The target was a thioesterase domain-containing protein from Acidovorax.

Target sequence: MNGGVIAAGFDAAFVLAGLGHYDSKVVVTLELSVKFLSLALVNESLAFQAHVVRSAKNFSFAEGFLYQAGTVPAQHLAIATAMVAPAR

Starting minibinder sequence: LRRALERALERASERIARLVGADVREQARENGLPGTAFIVQLHLEAVVRKEPSGRWSATLLMDVQVEPVDGAGLPDDQRVRVPPSRSLREIN

Folding the sequences together gives this model.
């Protein structure tokens, strides 16, 4: 699976977590960093987990990982960090 | 909150569908499958929750199923279709 698709999946997950945290209409990603550890294959169900790690008023740091859904999450196919912010 | 989450998931679904379609089309060209078309089933499910710590997390489930079909006579831009589907659950 293309690395751009994986990055888009992480971006979506981070934005969703950020929306919950700030209760904002719009959250933007200011920074996204992905490390690809193993191939993510099509015809498999994948899970992007994202969580807010540290928050300031105007932005938050988040981290996440990718694993095959239905397995133990300890087998990370990729890991990521992000900085997200509520938009005015 | 729910409306913002739904809009964000919709935007992500559209973007991911475009990226997956482009990836499948490129892989088909590189692997010499010129007479084959593909249907890509893309399902996105998001679970957004407030953790006991008070911090928020999200899980995005992505299911990409690629199915080869007969593409004889189809133009290149119709050889890969990505009909997206999505669902959202919020857990407070």
């Amino acid at each position: 699976m293309n690395g751009g698709v994986i990055a888009a999946g992480f971006d979506a997950a981070f934005v969703l977590a950020g929306l919950g945290h700030y209760d904002s209409k719009v959250v933007v990603t200011l920074e996204l960093s992905v490390k690809f550890l193993s191939l993510a294959l099509v015809n498999e169900s994948l899970a992007f987990q994202a969580h807010v790690v540290r928050s300031a008023k105007n932005f938050s740091f988040a981290e996440g990982f990718l694993y095959q859904a239905g397995t133990v999450p300890a087998q990370h196919l990729a890991i990521a960090t992000a900085m997200v912010a509520p938009a005015r | 909150l729910r409306r913002a989450l739904e809009r964000a998931l919709e935007r992500a679904s559209e973007r991911i569908a475009r990226l997956v379609g482009a990836d499948v089309r490129e892989q088909a060209r590189e692997n010499g499958l010129p007479g084959t078309a593909f249907i890509v089933q893309l399902h996105l499910e998001a679970v957004v929750r407030k953790e006991p710590s008070g911090r928020w997390s999200a899980t995005l489930l992505m299911d990409v199923q690629v199915e080869p079909v007969d593409g004889a006579g189809l133009p290149d831009d119709q050889r890969v279709r990505v009909p997206p589907s999505r669902s959202l659950r919020e857990i407070n």

All the structures and outcomes described here were predicted by computation, and none was measured in an experiment.

The first design made the substitutions E30A/V64T in the binder, and its predicted grip on the target tightened. Position 30, in the binder's first helix, had no steady target contact before or after. On the second strand, V64 had rested against target M1 and formed a backbone hydrogen bond with target N43. Threonine kept the bond but let go of M1, which binder M62 picked up, while binder Q65 lost contact with N43. A small polar side chain may suit this spot beside an asparagine, although the gain could not be assigned to either substitution alone. E30A/V64T became the incumbent, the design on which further changes were built.

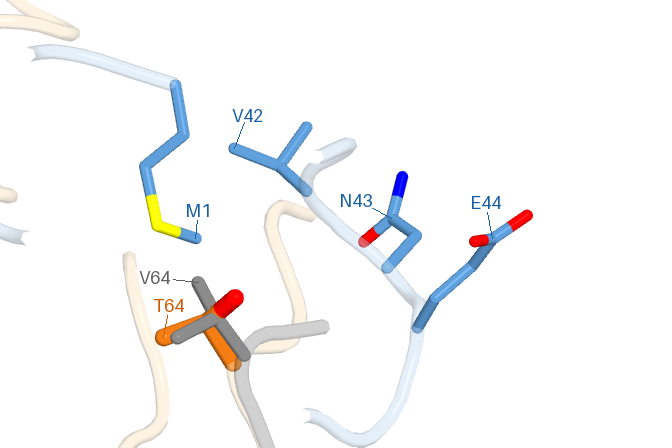
V64T beside target M1, V42, N43 and E44, with the old side chain in gray, the new one in orange and target residues in blue. In every panel, a dashed line is a polar contact in that particular model; some don't hold up in repeat predictions, and the text doesn't count them.

Adding D63P/T64I left a weaker predicted binder than the incumbent. On the second strand, proline only grazed target E44 and S45, as aspartate had. Isoleucine reached target M1 and kept the backbone bond to N43, but binder M62 lost its packing against target M1 and V5, and binder V66 came away from target V42. Proline often fits poorly in a strand, and the larger isoleucine may have displaced its neighbors, so either could have been responsible. Neither was kept.

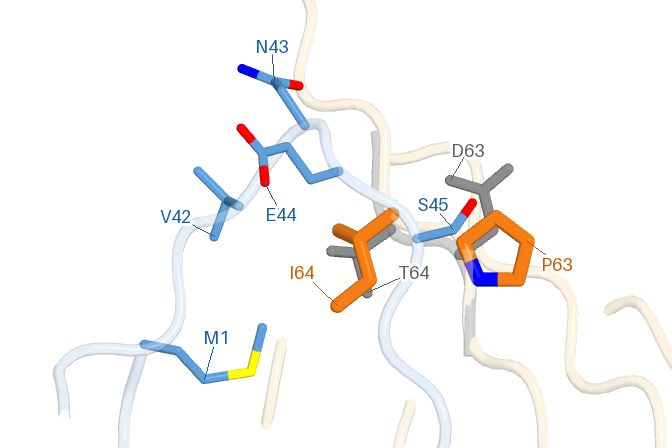
D63P and T64I with target M1, V42, N43, E44 and S45.

The predicted effect of L1F was much weaker binding. In the loop at the binder's N terminus, leucine had lain against both L19 and G20 of a target helix, whereas phenylalanine touched only G20. This was a lone substitution, so the large loss belonged to it. A plausible reading is that a flat, rigid ring could not nestle against L19 as the branched leucine did, even though both side chains are hydrophobic. L1 stayed.

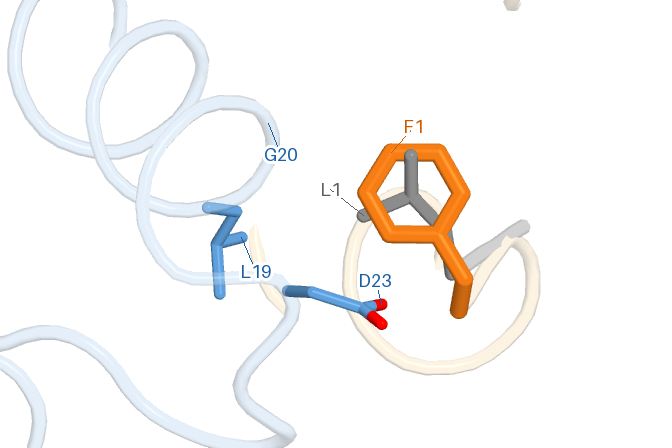
L1F with target L19, G20 and D23.

For predicted binding, R15Q/V20I made little difference. Both positions lie in the binder's first helix. R15 had leaned on target A8 and formed a salt bridge with target D11, while the neutral glutamine lost the bridge and only brushed A8. Isoleucine at position 20 sat against target V5, just as valine had. The salt bridge may have been worth little, as is common where water competes for the charges, or isoleucine may have made up for its loss. The incumbent was retained.

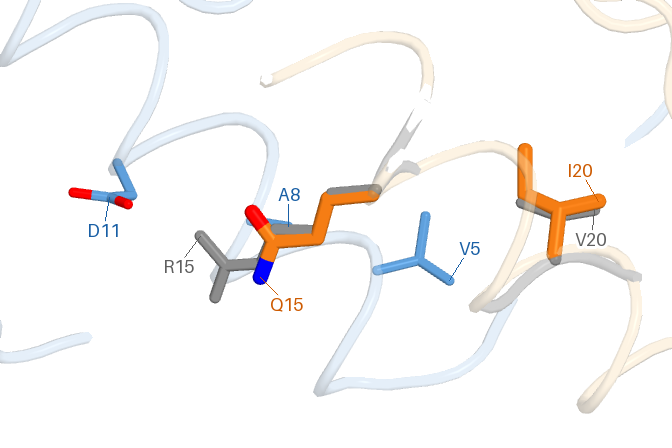
R15Q and V20I with target V5, A8 and D11.

With D63E, modelled affinity was similar to the incumbent's. Aspartate on the binder's second strand had scarcely reached target E44 and S45. Glutamate, with the same charge on a longer side chain, lay against S45 and formed a hydrogen bond to it. The cost of immobilizing a flexible side chain and stripping away its water may have cancelled the benefit. D63E was not carried forward.

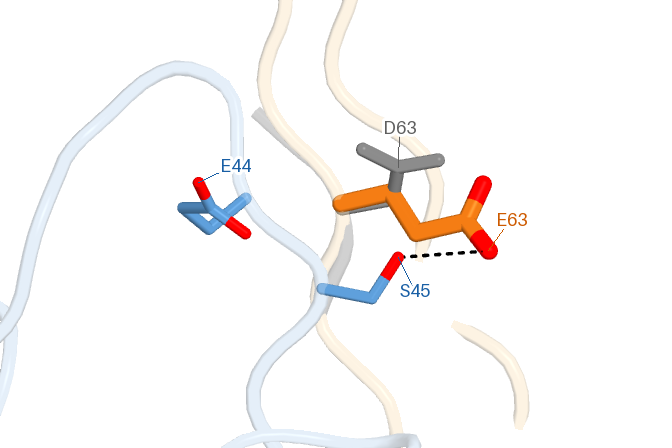
D63E with target E44 and S45.

L61F was an affinity-neutral change in the predicted complex. Leucine on the binder's second strand had touched target A47, and phenylalanine did the same without finding another partner. An alanine offers only a methyl group to pack against, so the larger ring probably had little more to cover. The incumbent kept L61.

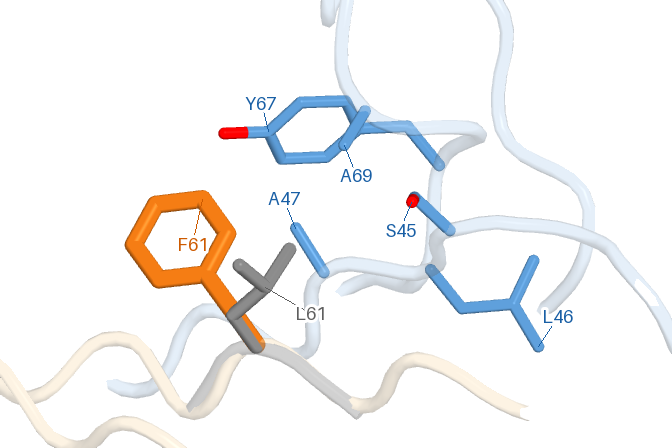
L61F with target S45, L46, A47, Y67 and A69.

The computed grip of the R7H/V48F design loosened. In the binder's first helix, R7 had made only glancing contact with target K25, and histidine had no lasting contact at all. On the first strand, V48 had just skimmed target L16, while phenylalanine pressed against both L16 and G20. Binder R55 also gained contact with target H51. These added contacts did not explain the decline, which might have reflected crowding by the ring or a cost of histidine in the helix. Both substitutions were dropped.

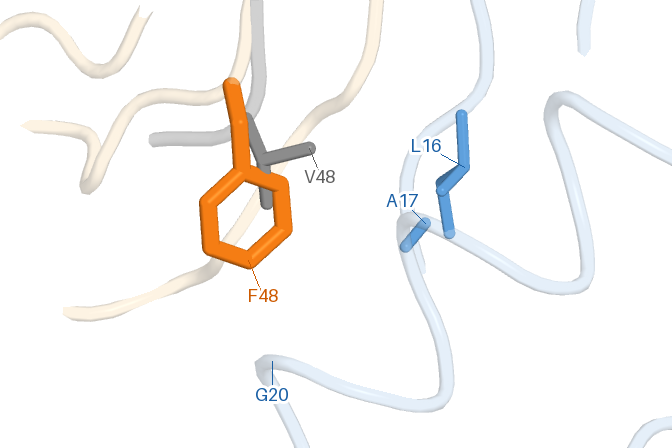
V48F with target L16, A17 and G20.

E90L made the design a stronger binder in the prediction. Position 90 lies on the binder's third strand, and neither glutamate nor leucine had any steady contact with the target, so direct contacts offered no explanation. Replacing a charge with a hydrophobic side chain might have helped the binder's own fold and so the way it presented its interface, but that was only a possibility. E90L joined E30A and V64T in the new incumbent.

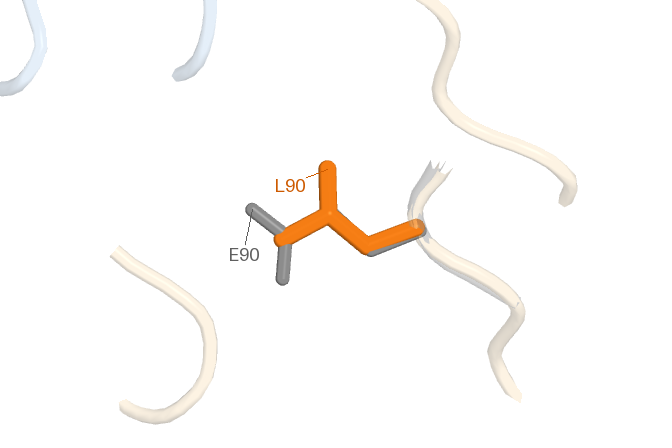
E90L, with no target residue near enough to be drawn.

The expected effect of D23E/T64I was that binding got weaker. Binder D23, in the first helix, had packed against target N2 and hydrogen-bonded to its backbone. Glutamate still touched and bonded to N2, but no longer through the target's backbone. In this incumbent, T64 made a further hydrogen bond to the backbone of target N43 alongside the main-chain pairing. Isoleucine gave up that extra bond and reached target M1, and binder V66 again lost target V42. T64I had now appeared in two unfavorable pairs, which cast suspicion on it without isolating it. The incumbent stood.

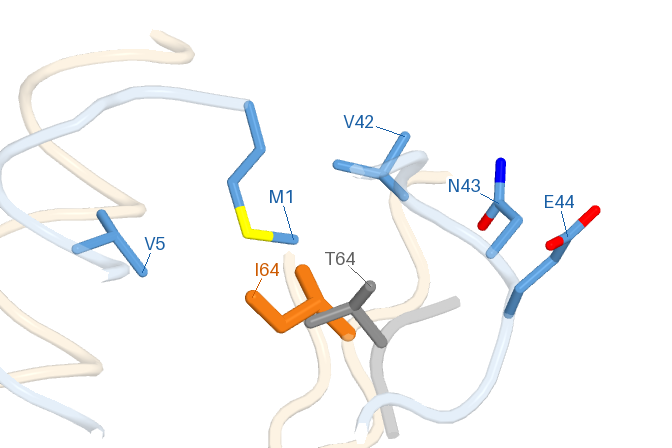
T64I with target M1, V5, V42, N43 and E44.

A4G/R15H, both in the binder's first helix, was harmful to predicted binding. A4 had rested on target K25, whereas glycine only grazed target L19. Histidine lost the salt bridge to target D11 and most of the contact with A8, and binder D23 lost its bond to the backbone of target N2. Since losing the salt bridge had been tolerated in R15Q/V20I, glycine was a reasonable suspect: it removes a packing methyl group and tends to destabilize helices. Histidine could also have contributed, and the pair was discarded.

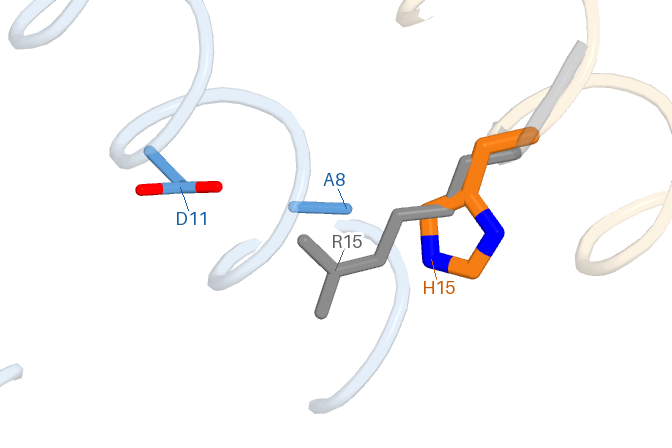
R15H with target A8 and D11.

The E67Q design had about the same computed affinity as the incumbent. Neither side chain at this position on the binder's second strand held a steady contact with the target. Swapping an acid for an amide of similar size removed a charge that apparently mattered little to the interface. E67 remained.

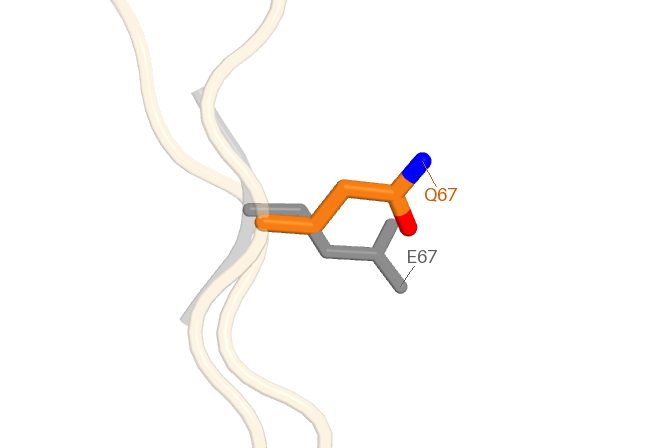
E67Q, with no target residue within drawing range.

In the modelled complex, L9M/L60Y reduced affinity. Position 9, in the binder's first helix, only brushed target L16 with either side chain. On the second strand, L60 had packed against target G9 and F48 while pairing with the F48 backbone. Tyrosine kept all of that and also reached target A12, A13 and L16. The wider contact may have meant crowding, or a hydroxyl group buried among nonpolar residues, although an effect of methionine could not be excluded. Neither substitution was adopted.

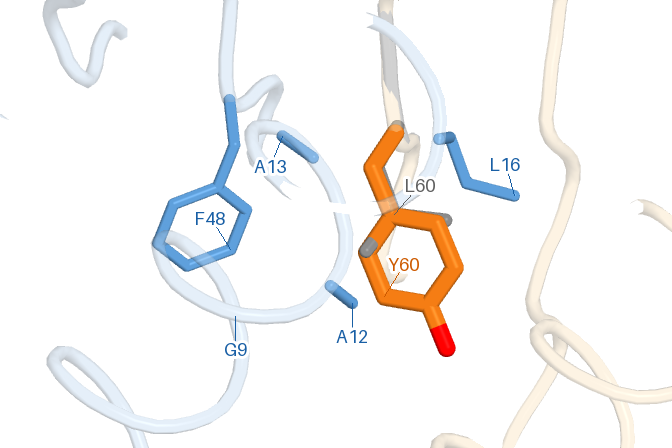
L60Y with target G9, A12, A13, L16 and F48.

With D63H/V66I, both on the binder's second strand, the predicted grip neither tightened nor loosened appreciably. Histidine settled against target E44 and S45, which aspartate had hardly reached, and hydrogen-bonded to S45. Isoleucine kept valine's contact with target V42 and its backbone hydrogen bond to N43, but stopped packing against N43. Binder D23 also lost its bond to the target N2 backbone. The gains and losses may have balanced, or each may have been minor. The incumbent was unchanged.

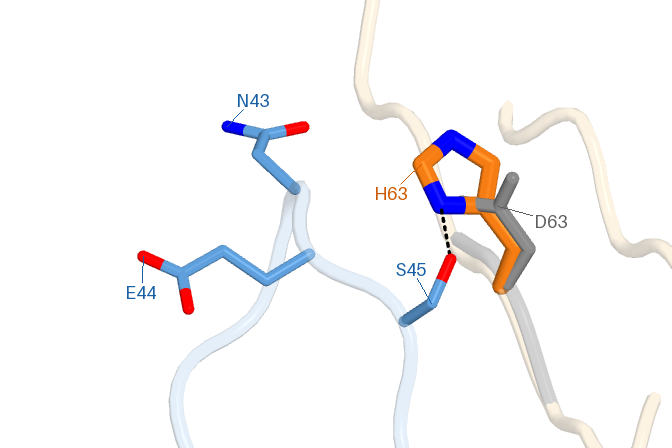
D63H with target N43, E44 and S45.

W56L/D63Q left a binder that was predicted to be weaker. On the second strand, W56 had covered target G20 and H21, hydrogen-bonded to the G20 backbone and paired its own backbone with target V52. Leucine retained only the packing against G20, and binder L1 lost target L19 as well. Glutamine at position 63 stayed as marginal to target E44 and S45 as aspartate had been. The contacts therefore pointed toward W56L, since leucine has neither the broad ring of tryptophan nor its hydrogen-bond donor, though it was not tested alone. The pair was set aside.

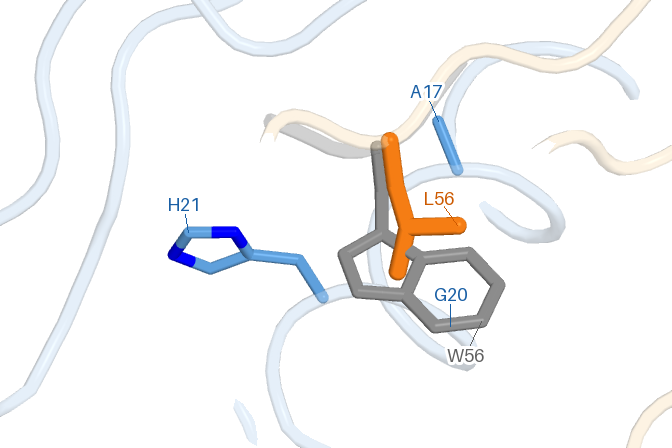
W56L with target A17, G20 and H21.

The expected effect of V66P was binding of about the same strength. Valine on the binder's second strand had touched target V42 and N43 and made a backbone hydrogen bond to N43. Proline, which has no backbone NH to donate, kept only the packing against N43. Binder T64 lost its hydrogen bonds to target N43 too, and binder D23 lost its bond to the target N2 backbone. The contacts did not explain why this cost so little, though perhaps this end of the strand pairing contributed only modestly. V66 was retained.

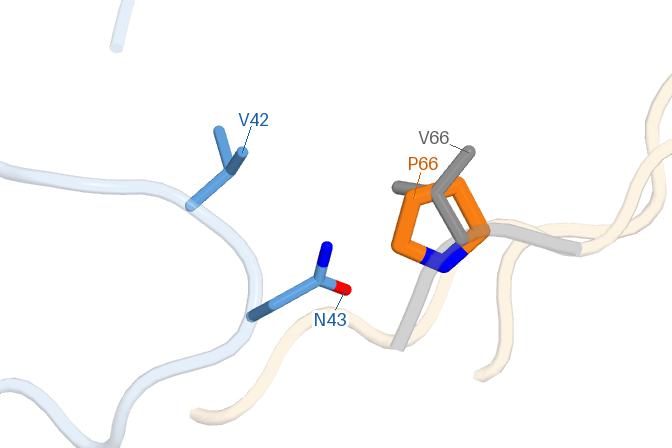
V66P with target V42 and N43.

For L60V, predicted affinity was close to that of the incumbent. The smaller residue preserved the second strand's backbone bond to target F48, but packed against target A12 and A13 in place of G9 and F48. Elsewhere, binder A12 met target A12, binder V48 met target L16, and binder A58 met target A13. Valine is well suited to strands, and the surrounding surfaces may have settled closer to compensate for its smaller size. L60 stayed in the incumbent.

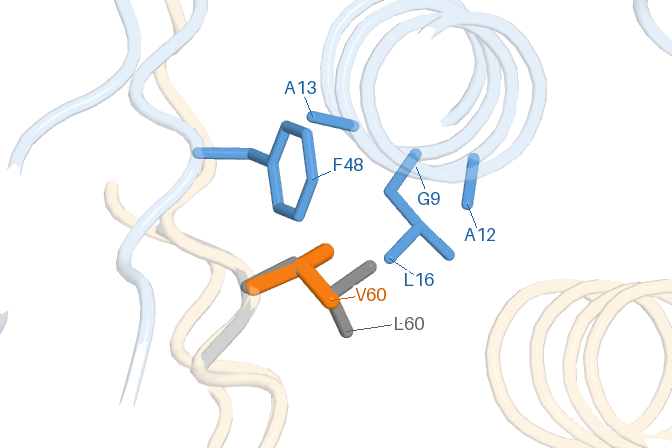
L60V with target G9, A12, A13, L16 and F48.

The best design overall was E30A/V64T/E90L. Its predicted binding was far better than that of the starting design, and its interface was modelled with confidence.

Final sequence: LRRALERALERASERIARLVGADVREQARANGLPGTAFIVQLHLEAVVRKEPSGRWSATLLMDTQVEPVDGAGLPDDQRVRVPPSRSLRLIN

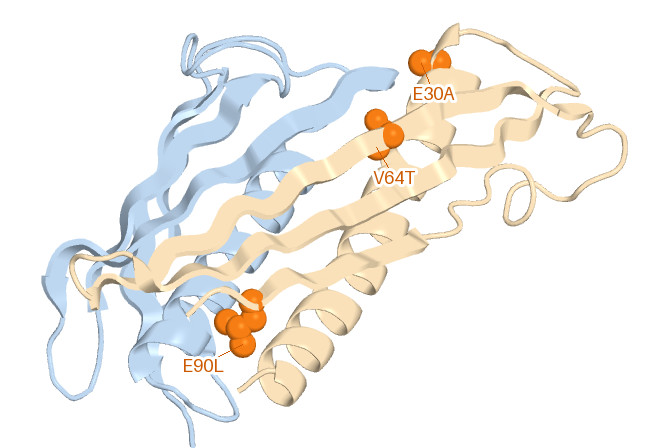
The final complex, with the target in pale blue, the binder in pale orange and the side chains of E30A, V64T and E90L as orange spheres.

Taken together, the predictions favored a binder that laid a strand along the target's strand, with backbone bonds from binder W56, A58, L60, M62 and T64 to target V52, A50, F48, L46 and N43, respectively. They also favored close nonpolar packing on the target helix around L16, L19 and G20. The clearest preference was for leucine over phenylalanine at binder position 1. Paired substitutions suggested keeping tryptophan at 56 for its ring and hydrogen bond, alanine at 4, and a small polar threonine at 64. Position 60 accepted either leucine or valine, both modest aliphatic side chains. Away from the interface, leucine at 90 helped for reasons the contacts did not reveal, while the contribution of alanine at 30 was never separated from that of T64.

Designs fared worse in the predictions when they carried an aromatic ring at binder position 1, 48 or 60, glycine at 4, leucine at 56 or isoleucine at 64, although only L1F was tested alone. There was more latitude at binder positions 61, 63, 66 and 67, and neither an added hydrogen bond to target S45 nor the salt bridge to target D11 appeared decisive. On this target, the predictions favored side chains that fitted the available space over those that simply touched more of it.